User: The target is a eukaryotic RidA family protein: MSGTVLHRKSGLVFISGQTAADEDGITAQTERVLQKVDERLAAAGTDKSHILQAQIWLKDIERDFKAMNGVWVQWVDQDNKPARATTEAPMANGKILVEIMVVASAKETP

The starting design is an 87-residue minibinder: SRRRRRKKGNVDEIIEVLEEILRRLEEARENGGGRVERMIDFVKMVLSVLRALREELKDAELVVEYDVDEDSPYYEVDEIVVQYRRN

Co-folded model of the target and the binder:
Amino acid sequence: MSGTVLHRKSGLVFISGQTAADEDGITAQTERVLQKVDERLAAAGTDKSHILQAQIWLKDIERDFKAMNGVWVQWVDQDNKPARATTEAPMANGKILVEIMVVASAKETP
Amino acid sequence: SRRRRRKKGNVDEIIEVLEEILRRLEEARENGGGRVERMIDFVKMVLSVLRALREELKDAELVVEYDVDEDSPYYEVDEIVVQYRRN
């Protein structure tokens, strides 16, 4: 069965790519980006256990993947891991090392 | 200074808001670099989903939130969140 039926019943939250150029280094930027993702999900009435998909862009994947992934695996809901893709991409601001976009399901109203 | 906007509406009204945001992002493309392109792709993806679901969402309430600096000579939109729920 397609995921379209589930999305109609639960609703969706789309969060544009989050960055943290003011933090120094890949670990601090990833931590802050994920904190911002948590804040946006909470403001939309959902949480990281409802993330369906995440797209991660790295300025330098060979240099930074391991450190970024270390932060990610500590942060992600172990019982509800999203579909994730990570690719290398140019950044407009040279300070940006990581950008994360998220799609989540809405929580059902009690 | 920057302001966080929040707009609620039916699917057609939110599509109109997103189409205006897209138009402004496309005008800013020459000055924006790779992040502007990814923001454009994000808005296009959301529009594609909403247009495909237009009839199913005709009675739904949708919300778009975003940061904007309308005093900038370049219309800058960031931190976009779009959501809908079914009752």

How does it sit on the target?

Expert: The structures here, and every verdict on whether a change helps binding, are computed rather than measured. The binder's third strand pairs with a target strand, its Ile80, Val82 and Tyr84 forming backbone hydrogen bonds with the target's Ser16, Phe14 and Leu12. Alongside, the binder's second helix lays Phe42, Met45, Val46 and Val49 over a nonpolar patch around target Phe14 and Met101. Salt bridges to the target's Arg8, Lys36, Arg40 and Glu99 flank this core.

User: Taking that as the working design, what happens on changing binder Phe42 to Arg?

Expert: Phe42 reaches from the second helix to the target's Phe14, Ile15, Ser16 and Met101. The mutant is predicted to bind far worse, and it has no reliable placement on the target. Arginine probably fares badly because its charge would be buried among nonpolar groups.

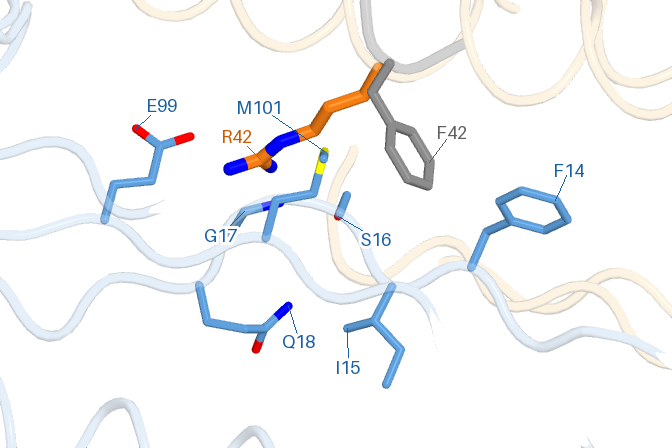
Binder Phe42 to Arg, overlaid on the earlier pose near target Phe14, Ile15, Ser16 and Met101, with the old side chain gray, the new one orange and target residues blue. Dashes in these pictures mark polar contacts in a single prediction; a bond that most other predictions lack is treated as absent in the text.

User: What about Arg85 to Met together with Arg86 to Glu?

Expert: Binder Arg85, in the third strand, hydrogen bonds to the backbone of target Ala44 and Lys107 and touches Ala106. Arg86, in the following loop, lies against target Arg8 and Lys9 and bonds to the Arg8 backbone, despite their like charges. Computed binding goes down sharply. Neither new residue keeps a steady contact, so this end of the binder seems to lose its hold, though the blame cannot be divided between the changes.

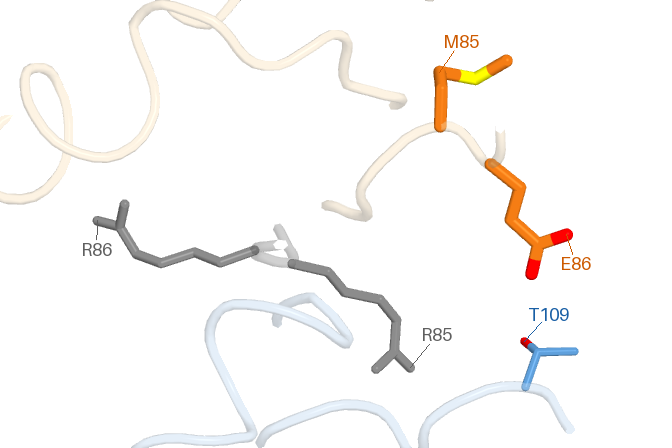
Binder Arg85 to Met and Arg86 to Glu near target Thr109, with the old binder overlaid on the new pose.

User: And Phe42 to His?

Expert: This replaces the binder ring resting on target Phe14 and Met101 with another aromatic ring. The mutant is far inferior by the score, and its position on the target is uncertain. Histidine is smaller and more polar, which suggests that aromaticity alone is not enough here.

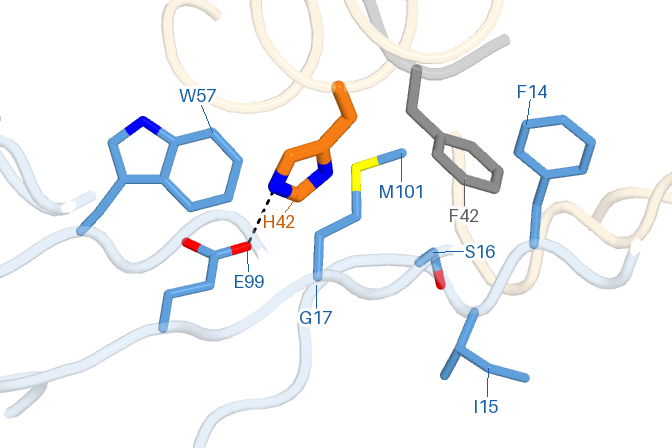
Binder Phe42 to His beside target Phe14, Ile15, Trp57 and Met101.

User: How does Phe42 to Ser fare?

Expert: It removes the ring that spans the target's Phe14, Ile15, Ser16 and Met101. Predicted binding is much worse, with no dependable bound arrangement. A small hydroxyl side chain would presumably leave a hollow over that patch.

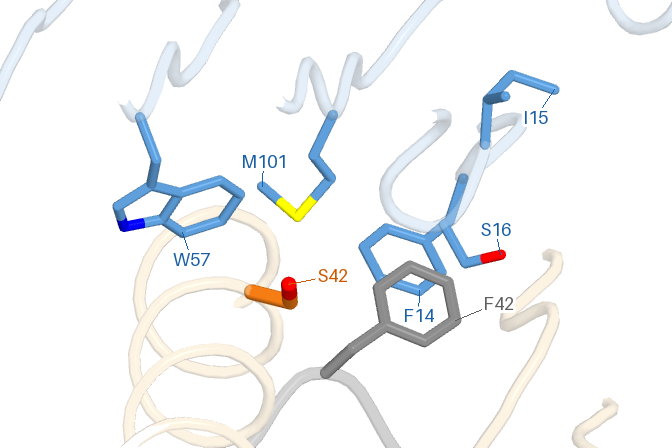
Binder Phe42 to Ser with target Phe14, Ile15, Ser16, Trp57 and Met101.

User: What do Glu79 to Gln and Arg85 to Leu do together?

Expert: Binder Glu79, in the third strand, hydrogen bonds to target Gln18 and forms salt bridges with Lys36 and Arg40. Arg85 holds the target backbone at Ala44 and Lys107. Computed binding goes down. Gln79 has just a hydrogen bond to target Arg40, and Leu85 finds no lasting partner. Losing the charge pairing, the bonds to the backbone, or both could account for the drop.

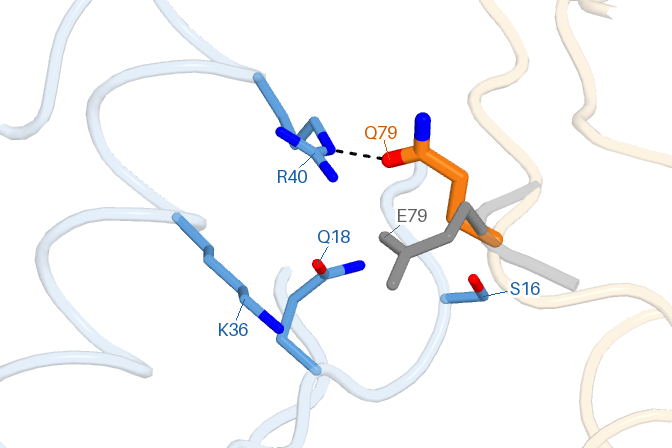
Binder Glu79 to Gln near target Gln18, Lys36 and Arg40.

User: Suppose the changes are Arg38 to Lys and Arg86 to Tyr.

Expert: Arg38, on the binder's second helix, leans on target Trp57, pairs with Glu99 and hydrogen bonds to the Pro90 backbone. Arg86 meets target Arg8 and Lys9. The mutant is about level by the score, so the working design stays. Lys38 still reaches target Trp57 and Pro90 but not Glu99, and Tyr86 rests on target Lys9. Binder Arg35 also loses its links to target Gly17 and Glu99, and binder Glu56 its salt bridge to target Arg8. Those links may matter little, or the changes may offset each other.

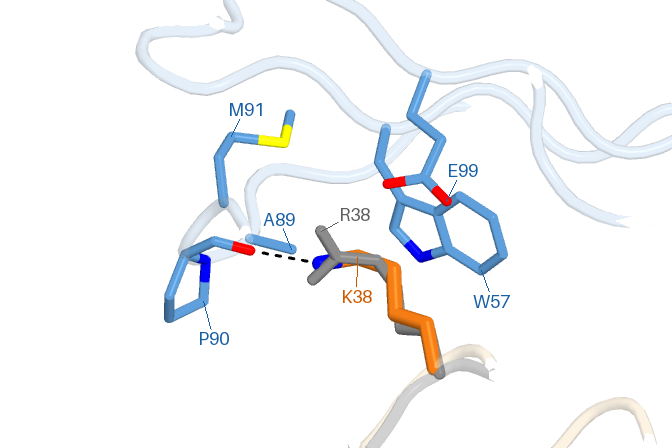
Binder Arg38 to Lys among target Trp57, Pro90 and Glu99.

User: What comes of Val81 to Phe with Tyr84 to Gln?

Expert: Both sit in the binder's pairing strand. Val81 touches target Ile15 and Arg40, while Tyr84 covers target Gly11 and Leu12. This mutant is predicted to bind much worse, and no trustworthy complex emerges. Phenylalanine might crowd the paired strands, or glutamine might give up useful ring packing, but neither effect is isolated.

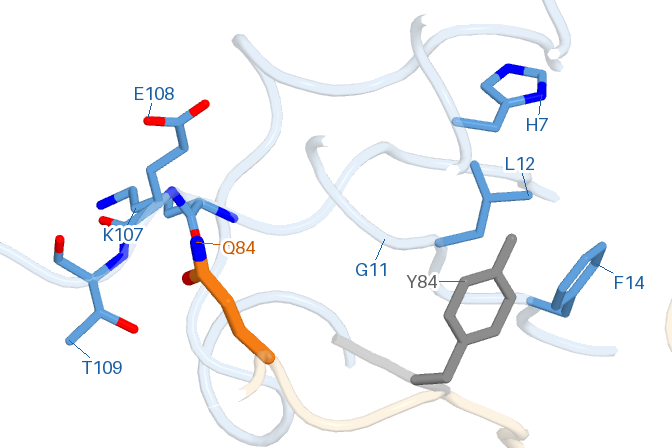
Binder Tyr84 to Gln, overlaid on the earlier pose near target Gly11, Leu12 and Phe14.

User: And Arg35 to Leu?

Expert: Arg35, in a binder loop, hydrogen bonds to the backbone of target Gly17 and forms a salt bridge with Glu99. Computed binding goes up, and this mutant becomes the working design. Leu35 settles against the target's Pro90, Met91 and Ala92, and binder Glu79 gains packing against target Arg40. Covering that nonpolar stretch is probably worth more than the old polar links, especially as binder Arg38 already pairs with target Glu99.

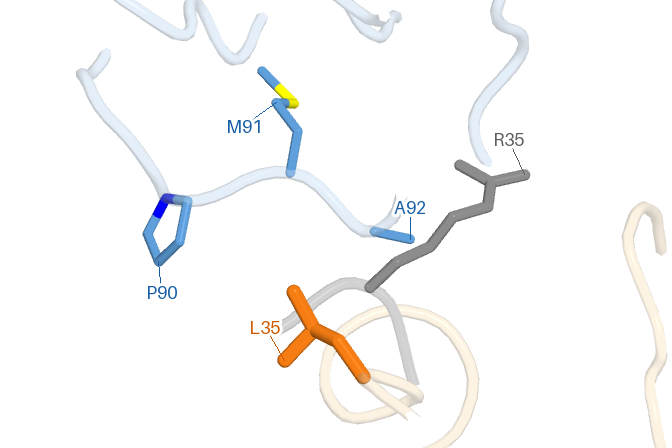
Binder Arg35 to Leu beside target Pro90, Met91 and Ala92, with the old binder overlaid on the new pose.

User: From there, what about Leu57 to Trp plus Val82 to Met?

Expert: Leu57, in the binder's second helix, has no consistent contact with the target. Val82 both touches target Phe14 and bonds to its backbone. By the score the mutant is far inferior, and it cannot be placed with confidence. Both replacements are larger, so methionine could crowd the interface or tryptophan could disturb the binder's own fold.

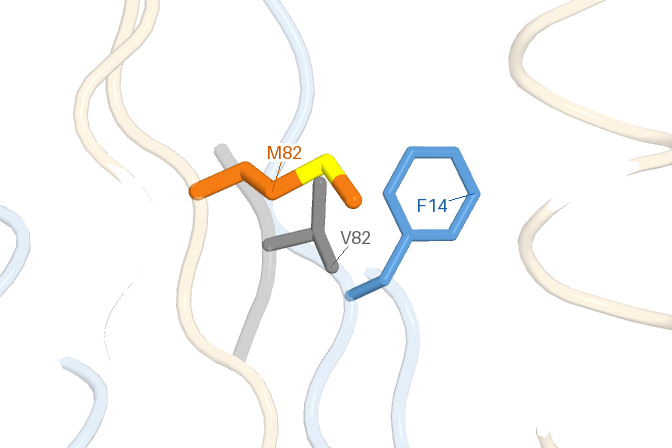
Binder Val82 to Met, overlaid on the earlier pose beside target Phe14.

User: What does Ile80 to Asn do?

Expert: Binder Ile80 hydrogen bonds through its backbone to target Ser16. Computed binding falls steeply, leaving no convincing bound structure. The contacts do not explain this, since asparagine has the same backbone groups. Isoleucine favors strands, so it may keep this segment in shape for pairing.

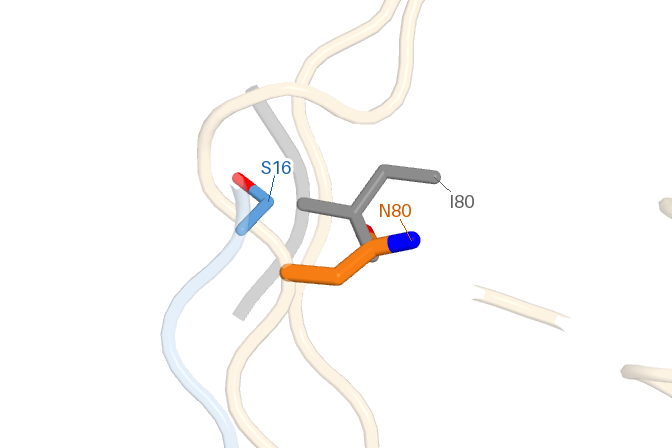
Binder Ile80 to Asn next to target Ser16.

User: How about Gln83 to Tyr?

Expert: Gln83, in the same binder strand, lies against target Val13 and Ala44. The mutant is predicted to bind better, so Tyr83 joins Leu35 in the working design. Tyrosine touches the same residues, and its broad ring likely covers their nonpolar side chains more fully than an amide does.

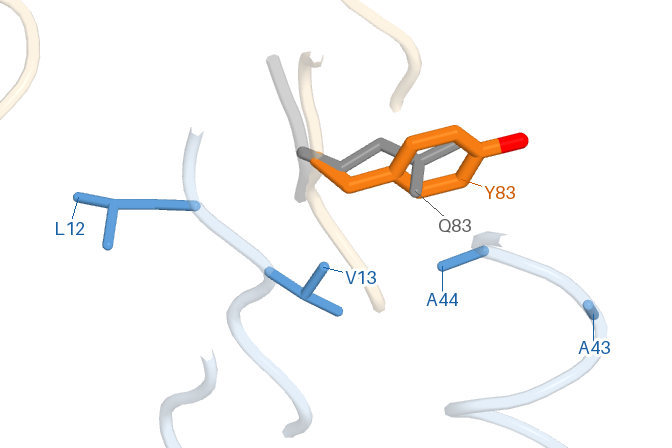
Binder Gln83 to Tyr with target Leu12, Val13, Ala43 and Ala44.

User: What happens with Phe42 to Asn in this background?

Expert: Binder Phe42 still sits on the target's Phe14, Ile15, Ser16 and Met101. Predicted binding is far worse, with no well-defined pose. Like arginine, histidine and serine, asparagine is more polar than phenylalanine, and this site appears to need a large nonpolar group.

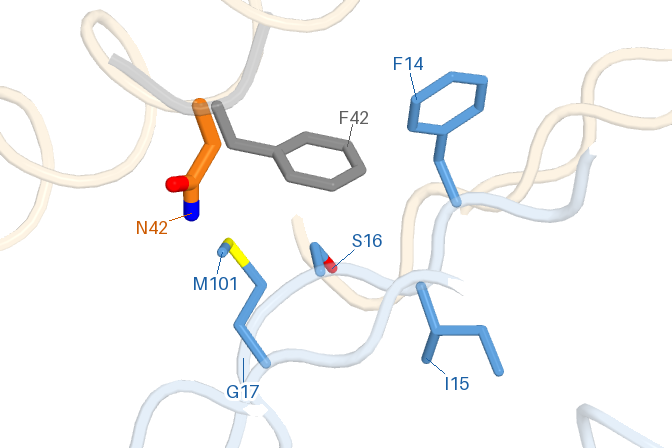
Binder Phe42 to Asn, overlaid on the earlier pose near target Phe14, Ile15, Ser16 and Met101.

User: And Arg86 to Leu?

Expert: In the working design, Arg86 bonds to the backbone of target Arg8 and touches Lys9. Computed binding is essentially unchanged, and the mutant is not adopted. Leu86 lies along target Arg8, Lys9 and Ser10, making a backbone hydrogen bond with Ser10. Elsewhere, binder Glu79 trades its bond to target Gln18 for a salt bridge with Lys36. The gains and losses seem to cancel.

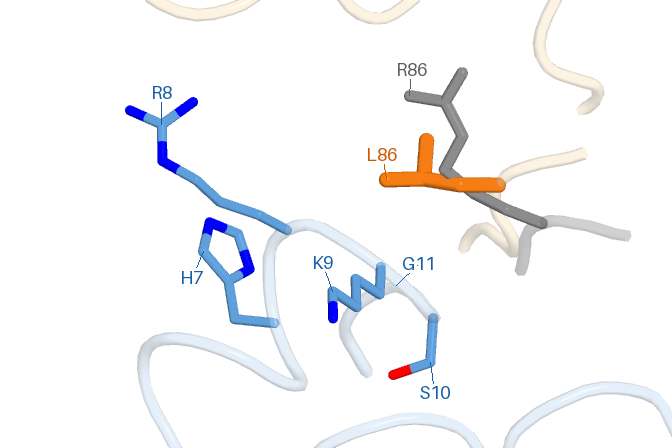
Binder Arg86 to Leu along target Arg8, Lys9 and Ser10.

User: What if Leu53 to Glu accompanies Arg86 to Leu?

Expert: Leu53, on the binder's second helix, only grazes target His7, while Arg86 meets target Arg8 and Lys9 as before. The pair is superior by the score, and both changes enter the working design. Glu53 forms a salt bridge with target Lys9, and Leu86 touches that lysine and bonds to the target's Ser10 backbone. Since Leu86 alone makes little difference, the gain probably comes from the new charge pair, though it may depend on removing the nearby arginine.

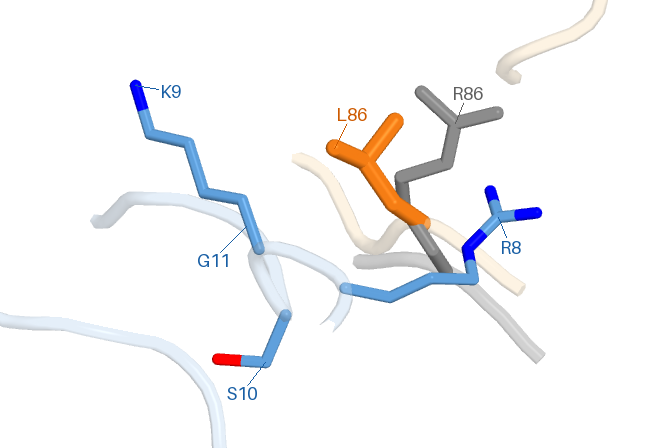
Binder Arg86 to Leu with target Arg8, Lys9, Ser10 and Gly11.

User: How does Leu86 to Tyr compare?

Expert: Binder Leu86 has that contact with target Lys9 and the backbone bond to Ser10. The mutant is predicted to bind about equally well, so leucine stays. Tyr86 rests against target Lys9 and Ser10 without the backbone bond, and its wider surface may make up the difference.

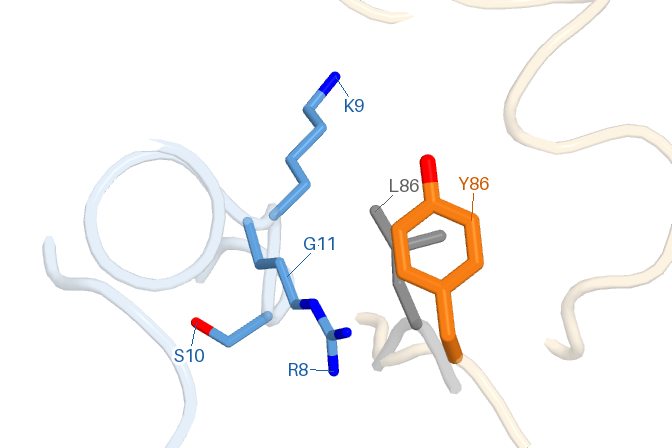
Binder Leu86 to Tyr near target Arg8, Lys9 and Ser10.

User: What about Arg38 to Thr with Arg85 to Glu?

Expert: Binder Arg38 engages target Trp57, Pro90 and Glu99, and Arg85 bonds to the backbone of target Lys107. Computed binding goes down, and neither change is kept. Thr38 still touches target Trp57 and hydrogen bonds to Glu99, but lacks the salt bridge and the bond to Pro90. Glu85 merely brushes target Ser10, Gly11 and Ala106. Threonine's short reach, or glutamate's inability to donate a hydrogen bond to a backbone carbonyl, could be responsible.

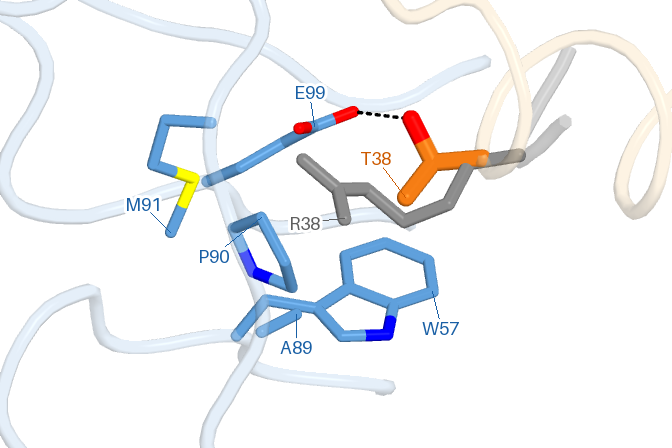
Binder Arg38 to Thr among target Trp57, Pro90 and Glu99.

User: Which design is best overall?

Expert: It is the one carrying Arg35 to Leu, Leu53 to Glu, Gln83 to Tyr and Arg86 to Leu. It is predicted to bind far better than the start, with a confidently modelled interface. Its sequence is: SRRRRRKKGNVDEIIEVLEEILRRLEEARENGGGLVERMIDFVKMVLSVLRAEREELKDAELVVEYDVDEDSPYYEVDEIVVYYRLN

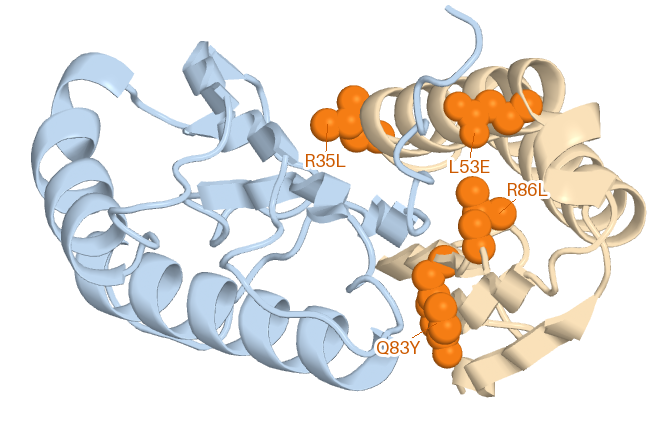
The whole final complex, with the target pale blue, the binder pale orange and side chains that differ from the start as orange spheres.

User: So what does this target want from a binder?

Expert: The predictions favor a binder strand paired with the target's Leu12 to Ser16 stretch, beside a helix whose nonpolar face covers target Phe14 and Met101. On the binder, that means a large nonpolar ring at 42, supported by Met45, Val46 and Val49, and a strand-forming residue such as isoleucine at 80. Around this core, they favor leucine at 35 against target Met91 and Ala92, tyrosine at 83 over target Val13 and Ala44, and glutamate at 53 facing target Lys9. Binder position 86 accepts arginine, leucine or tyrosine.

The clearest things to avoid are polar or charged residues at binder position 42 and asparagine at 80. With less certainty, because the changes come in pairs, the predictions also favor keeping the binder's Glu79, Tyr84, Arg85 and a long basic side chain at 38, and avoiding glutamate at 86 or extra bulk at 57, 81 and 82.